Nanobody variants against a strand face of 5-hydroxyisourate hydrolase

The surface this nanobody covers on 5-hydroxyisourate hydrolase from Actinomycetota is a set of beta strands bordered by loops. Small nonpolar side chains lie there among acidic and basic ones, with histidines and a tryptophan also lining the site.

The target sequence is: MSLSTHVLDTTSGRPAQGVPVALDRLGPQGWEPVAEGMTDDDGRISGWHADRGRHRLRFEVPRSFFPEVSIVFDAPGEGHLHIPLLLSNFGYTTYRGS

The starting nanobody, a VHH of 121 residues, is: QVQLVESGGGVVQPGRSLRLSCAASGFILRYFSMGWYRQAPGKQRELVASIRGFGGDTYYADSVKGRFTISRDNSKNTMYLQMNSLKPEDTAVYYCAKLQITNGGTTVDVWGQGTQVTVSS

Residues are numbered sequentially along each chain, without an antibody numbering scheme. The structures and all effects on binding come from a structure prediction model, and none has been measured in the laboratory.

All three CDRs meet the target at the start. In CDR1, R30 forms a salt bridge with target E60, Y31 rests on target P20 and M38, F32 also lies against M38, and S33 hydrogen bonds to target E36. In CDR2, R52 pairs with target D24 and E36, while F54 lies across the strands. In CDR3, I101, N103 and G104 make backbone hydrogen bonds along the target strand carrying V34 and E36. Each candidate is a single replacement in the working design, meaning the best binder so far, and is compared with it.

The first candidate is I101L in CDR3, and its predicted affinity is about level with the start. The isoleucine sits against target P33, A35 and E36, with its backbone bonded to that of E36. Leucine preserves all this and also reaches target V34. The isomers seem to do much the same job in this setting, and the working design keeps I101.

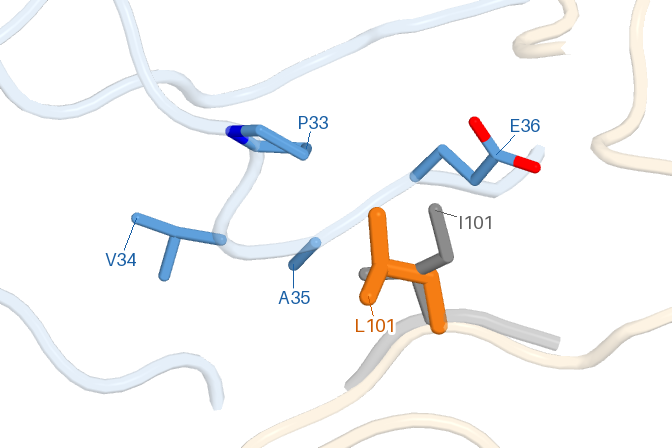
Binder replacement I101L is shown with the old side chain in gray, the new one in orange, and target P33, V34, A35 and E36 in blue. These views use one predicted model apiece and draw its polar contacts as dashes; a bond that most other predictions lack is treated as absent in the text.

In the R52I variant, the association with the target is predicted to be far weaker than in the working design. This CDR2 arginine forms salt bridges with target D24 and E36 and leans on P33. With isoleucine, the model cannot place the binder reliably, so there are no new contacts to read. A short, neutral side chain presumably leaves those carboxylates without their partner. R52 stays.

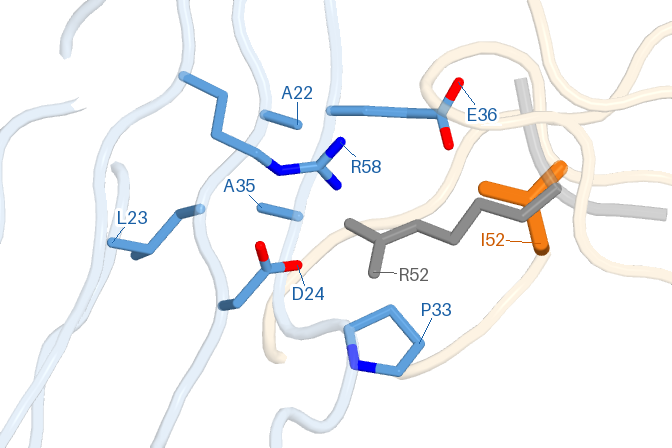
Binder replacement R52I is shown among target residues including D24, P33, E36 and R58.

F54V, also in CDR2, pushes predicted binding sharply upward. Phenylalanine spreads over target P20, A22, R58, F59 and E60. Valine gives up F59 and E60, adds V21, and makes a hydrogen bond from its backbone to R58. Elsewhere, binder D57 gains a salt bridge with target R58, while binder N103 loses a hydrogen bond to target H49. My reading is that the smaller side chain fits the patch around P20 and A22 and lets the loop settle against R58. V54 enters the working design.

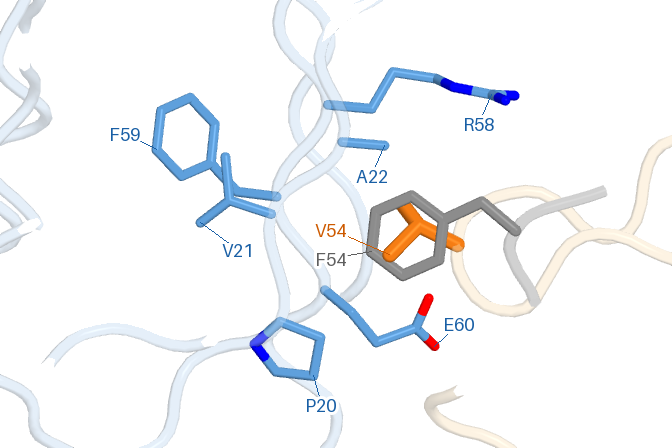
Binder replacement F54V is shown with target P20, V21, A22, R58, F59 and E60.

When D57E is introduced into the working design, predicted binding is left essentially unchanged. Aspartate and glutamate at this CDR2 position each form a salt bridge with target R58. The flexible arginine can probably accommodate the extra methylene, and D57 is retained.

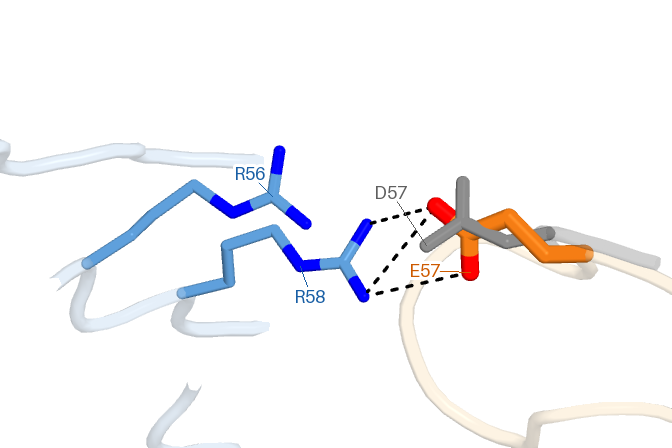
Binder replacement D57E is shown beside target R56 and R58.

When I101L is modelled again, now alongside V54, the complex is destabilized. Leucine covers target P33, A35 and E36 as isoleucine does, but its backbone hydrogen bond with E36 is gone. New hydrogen bonds, from the binder's S33 backbone to target E36 and from binder R52 to the backbone of target L23 and A35, apparently do not compensate. A replacement that is neutral in one background can thus carry a cost in another. I101 stays.

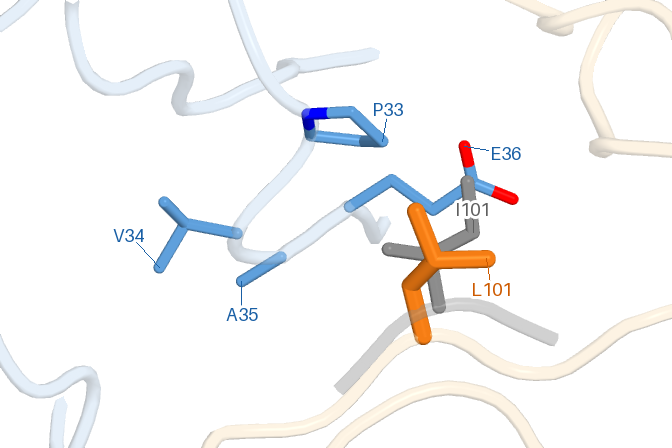
Binder replacement I101L is shown against target P33, V34, A35 and E36.

The R52V candidate gives a large loss of predicted affinity. In the working design, the arginine bridges target D24 and E36 and touches P33, although it also lies close to the like charge of target R58. Valine would remove that repulsion, yet it yields no dependable model of the complex. As with isoleucine, the likely cause is the loss of pairing with the acids, so R52 is kept.

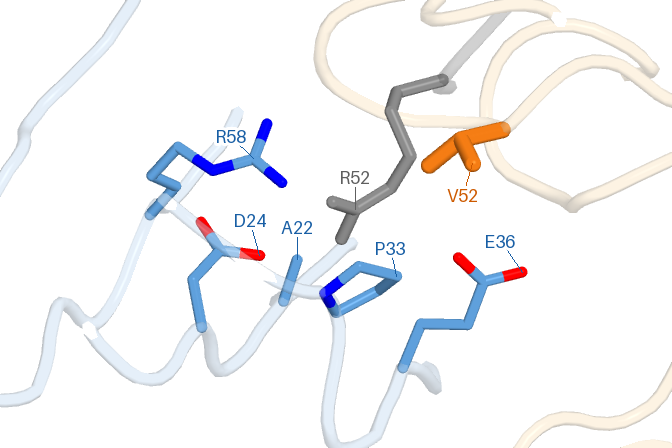
Binder replacement R52V is shown with target A22, D24, P33, E36 and R58.

In the G53P variant, the predicted hold on the target is much weaker than in the working design. The glycine only grazes target E36 and E60, whereas proline packs against E36, and those contacts do not explain the loss. Proline restricts the backbone and has no amide hydrogen, which may suit CDR2 poorly between R52 and V54. The glycine remains.

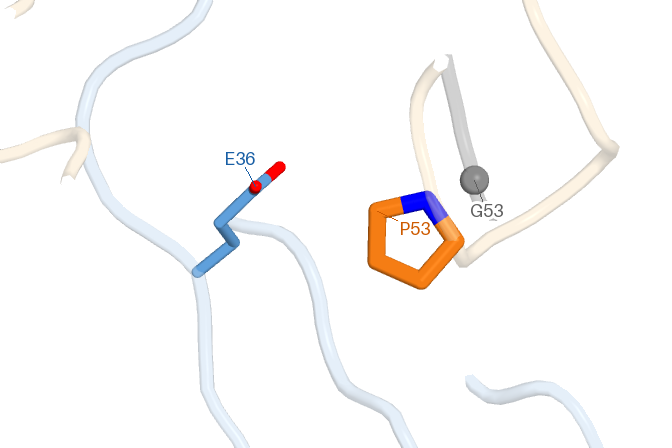
Binder replacement G53P is shown next to target E36.

V54Y drives computed binding steeply downward. Tyrosine keeps valine's contacts with target A22 and R58, including the backbone hydrogen bond, but leaves P20 and V21 for F59, E60 and E68. It hydrogen bonds to E68 and the F59 backbone, and binder S33 and N103 gain hydrogen bonds too, while the salt bridge from binder D57 to target R58 disappears. Both aromatic residues tried here lack that bridge and the V21 contact, which suggests that a ring seats the loop less well despite the added bonds. V54 is kept.

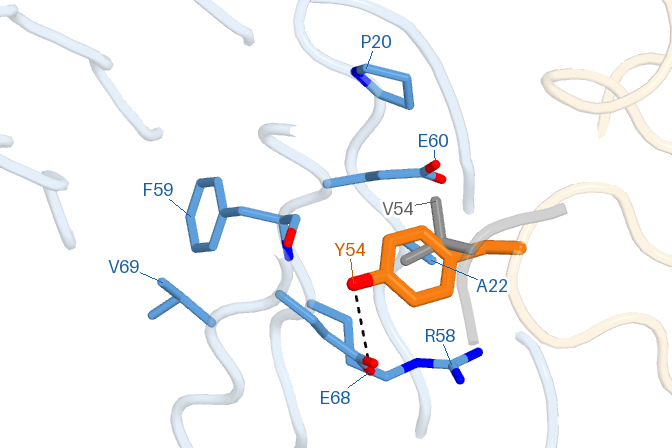
Binder replacement V54Y is shown among target residues including P20, A22, R58, F59, E60 and E68.

When G104Y is introduced into CDR3, predicted binding improves. The glycine, bonded to the backbone of target V34 in the starting complex, has no persistent target contact in the working design, and the tyrosine has none either. The contacts therefore offer no explanation, though replacing glycine might reduce the loop's flexibility. Y104 joins V54 in the working design.

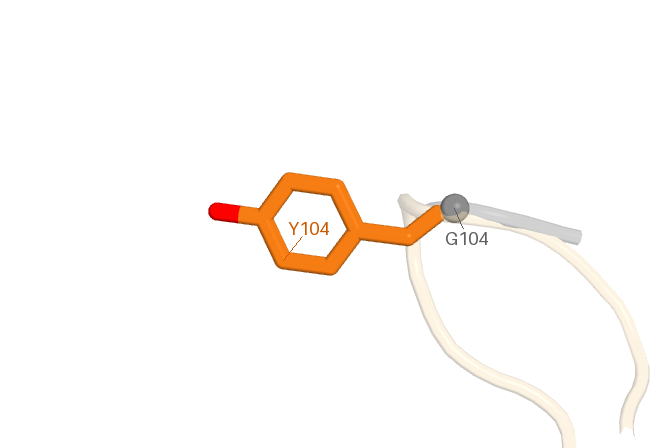
Binder replacement G104Y is shown with no target residue close enough to be drawn.

When N103S is modelled, the complex becomes less stable. This CDR3 asparagine pairs its backbone with that of target V34, hydrogen bonds to the backbone of target H49, and rests against that histidine. Serine keeps the hydrogen bonds but loses the packing, probably because it is shorter. A new bond from the binder's S33 backbone to target E36 does not rescue the candidate, and N103 stays.

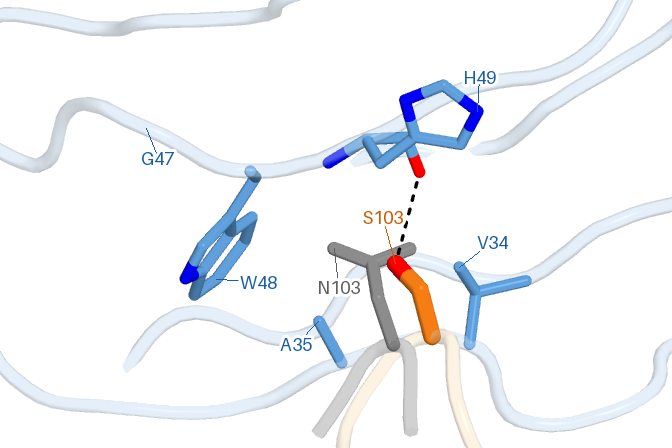
Binder replacement N103S is shown with target V34, A35, G47, W48 and H49.

The N103G candidate brings a large drop in predicted affinity. Of the asparagine's contacts, only the backbone pairing with target V34 survives, although binder I101 now reaches V34 and the S33 backbone again bonds to target E36. The order of asparagine, serine and glycine suggests that the side chain matters, through contact with target H49, through restraint of the loop, or both. The working design is unchanged.

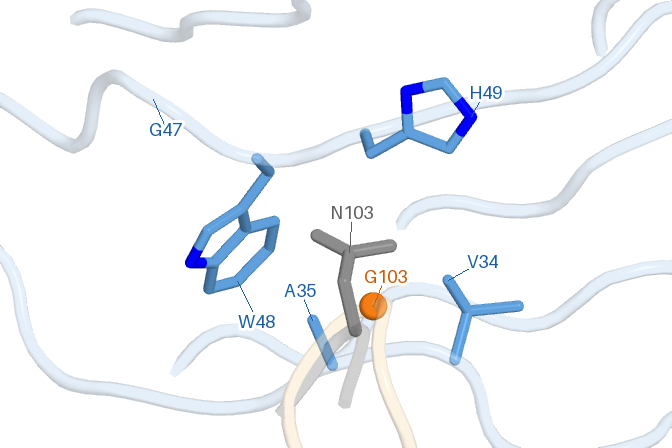
Binder replacement N103G is shown near target V34, A35, G47, W48 and H49.

In the S33N variant, binding is predicted to be far weaker than in the working design. This CDR1 serine hydrogen bonds to target E36, which binder R52 and I101 also engage. With asparagine, the model finds no trustworthy arrangement of the complex. I suspect the larger amide does not fit such a busy spot, though there is no reliable structure to confirm it. S33 is retained.

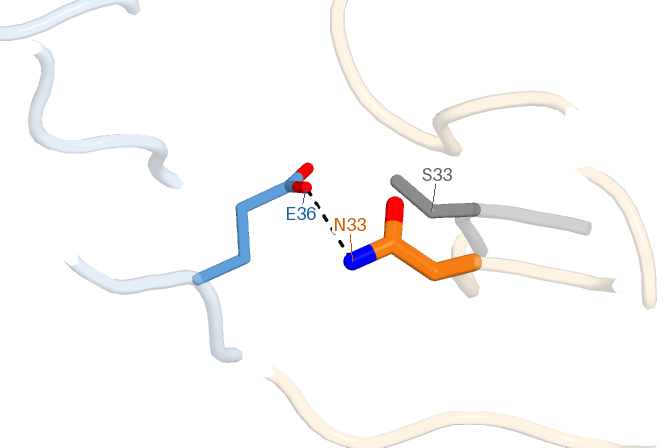
Binder replacement S33N is shown beside target E36.

S33G sends predicted binding a long way down. The serine's hydrogen bond to target E36 gives way to one from the glycine backbone, and binder R52 gains a bond to the backbone of target A35. Since a larger and a smaller residue both fare badly, the position seems to need a compact hydroxyl beside the carboxylate. The serine stays.

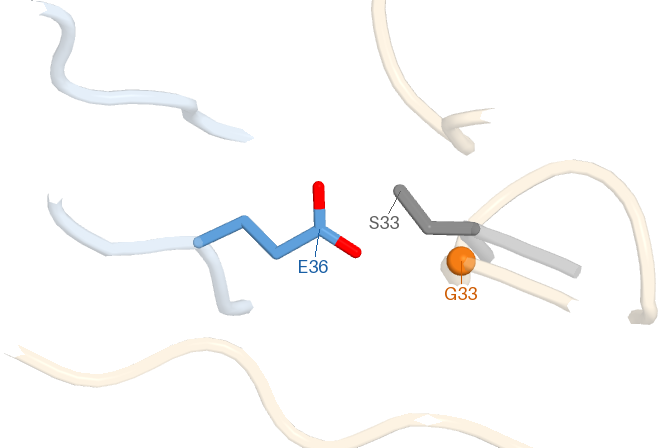
Binder replacement S33G is shown with target E36.

When T102L is introduced into CDR3, binding to the target is predicted to improve. Threonine only brushes target V34 and A35, and leucine is similarly light on those and on W48. The larger changes are in its neighbours: binder I101 now packs against target V34, and binder Y104 lies on target R25 and pairs its backbone with V34. Binder N103 meanwhile loses its packing and hydrogen bond with target H49, so those are evidently dispensable here. Leucine may act by shifting how the loop lies along the strand, and it is carried forward.

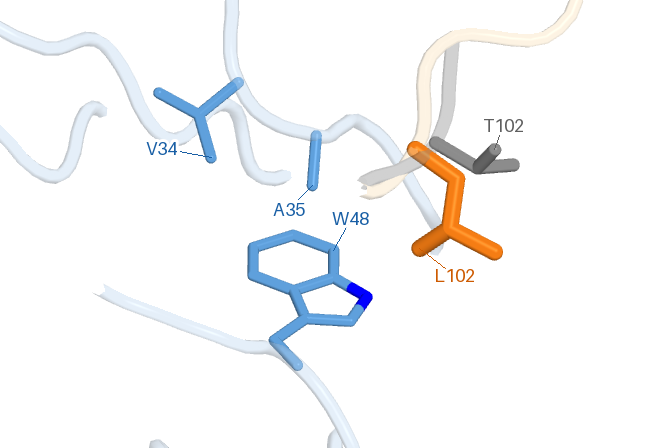
Binder replacement T102L is shown with target V34, A35 and W48.

When D57E is modelled in this updated background, the stability of the complex is about the same. Either acid again forms the salt bridge with target R58, consistent with a charge pair that tolerates a small change in length. The working design keeps D57.

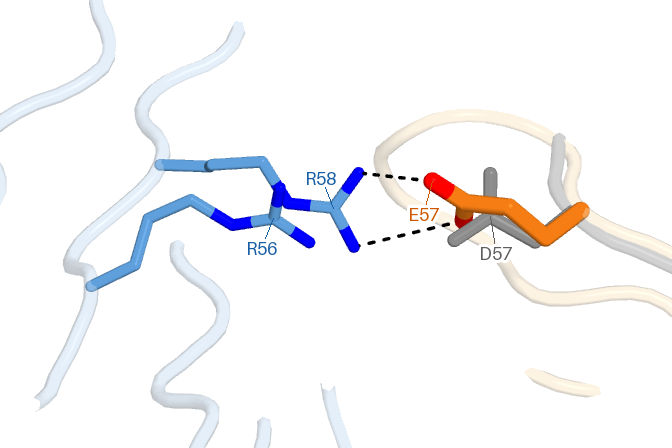
Binder replacement D57E is shown near target R56 and R58.

The I101F candidate shows a loss of predicted affinity. Phenylalanine retains isoleucine's packing on target P33, A35 and E36 and the backbone bond with E36, but no longer touches V34. Binder L102 gains a backbone pairing with target V34, and binder N103 recovers its contacts with target H49. The ring may fit the strand less closely and displace the loop, though this mix of gains and losses does not settle the cause. I101 stays.

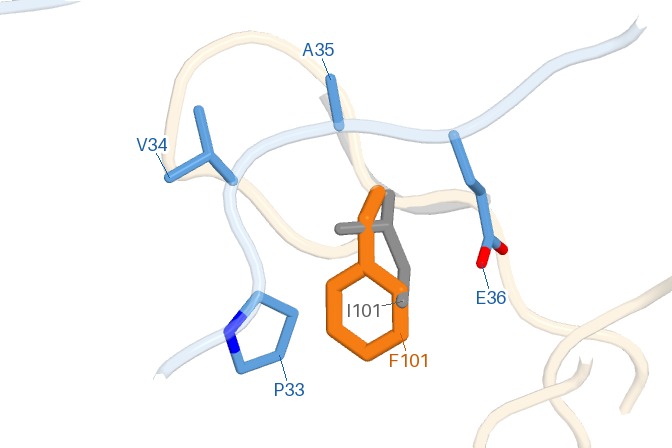
Binder replacement I101F is shown against target P33, V34, A35 and E36.

The best design overall carries F54V, T102L and G104Y. It is predicted to bind far better than the start, and its interface is modelled with confidence. In that complex, binder Y104 lies against target R25, V34 and D51 and hydrogen bonds to H55 and to the backbones of V34 and D51, although it had no steady contacts when first introduced.

Its sequence is: QVQLVESGGGVVQPGRSLRLSCAASGFILRYFSMGWYRQAPGKQRELVASIRGVGGDTYYADSVKGRFTISRDNSKNTMYLQMNSLKPEDTAVYYCAKLQILNYGTTVDVWGQGTQVTVSS

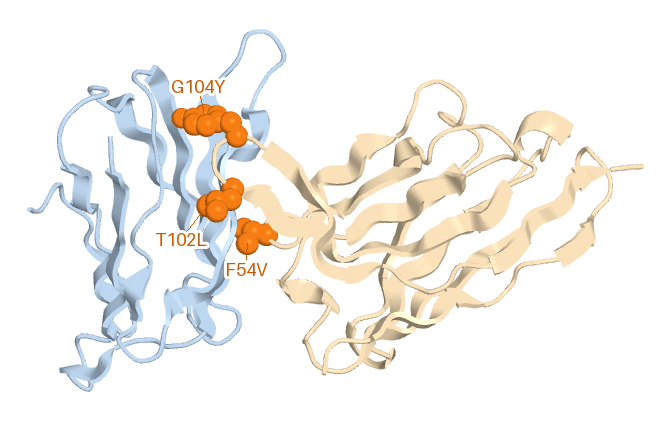
The whole final complex is shown with the target in pale blue, the binder in pale orange, and the side chains that differ from the start as orange spheres.

For this target, the predictions favor a binder organized around target E36, with an arginine at binder position 52 bridging it and D24, a serine at 33 offering a hydroxyl, and an isoleucine at 101 packing alongside and pairing with its backbone. In CDR2 they favor glycine at 53 and a small branched valine at 54 over target P20, V21 and A22, while either acid serves at 57 opposite target R58. In CDR3 they favor leucine at 102, asparagine at 103 and tyrosine at 104, with the loop backbone bonded to target V34. Binder R30, Y31 and F32 also make contact, but were never varied.

The predictions argue against aliphatic replacements for the charge at 52, proline at 53, aromatic rings at 54 or 101, asparagine or glycine at 33, and shorter side chains at 103. Even leucine at 101 is at best neutral. Added hydrogen bonds alone are a poor guide on this surface, since several candidates gain them and are still predicted to bind less well.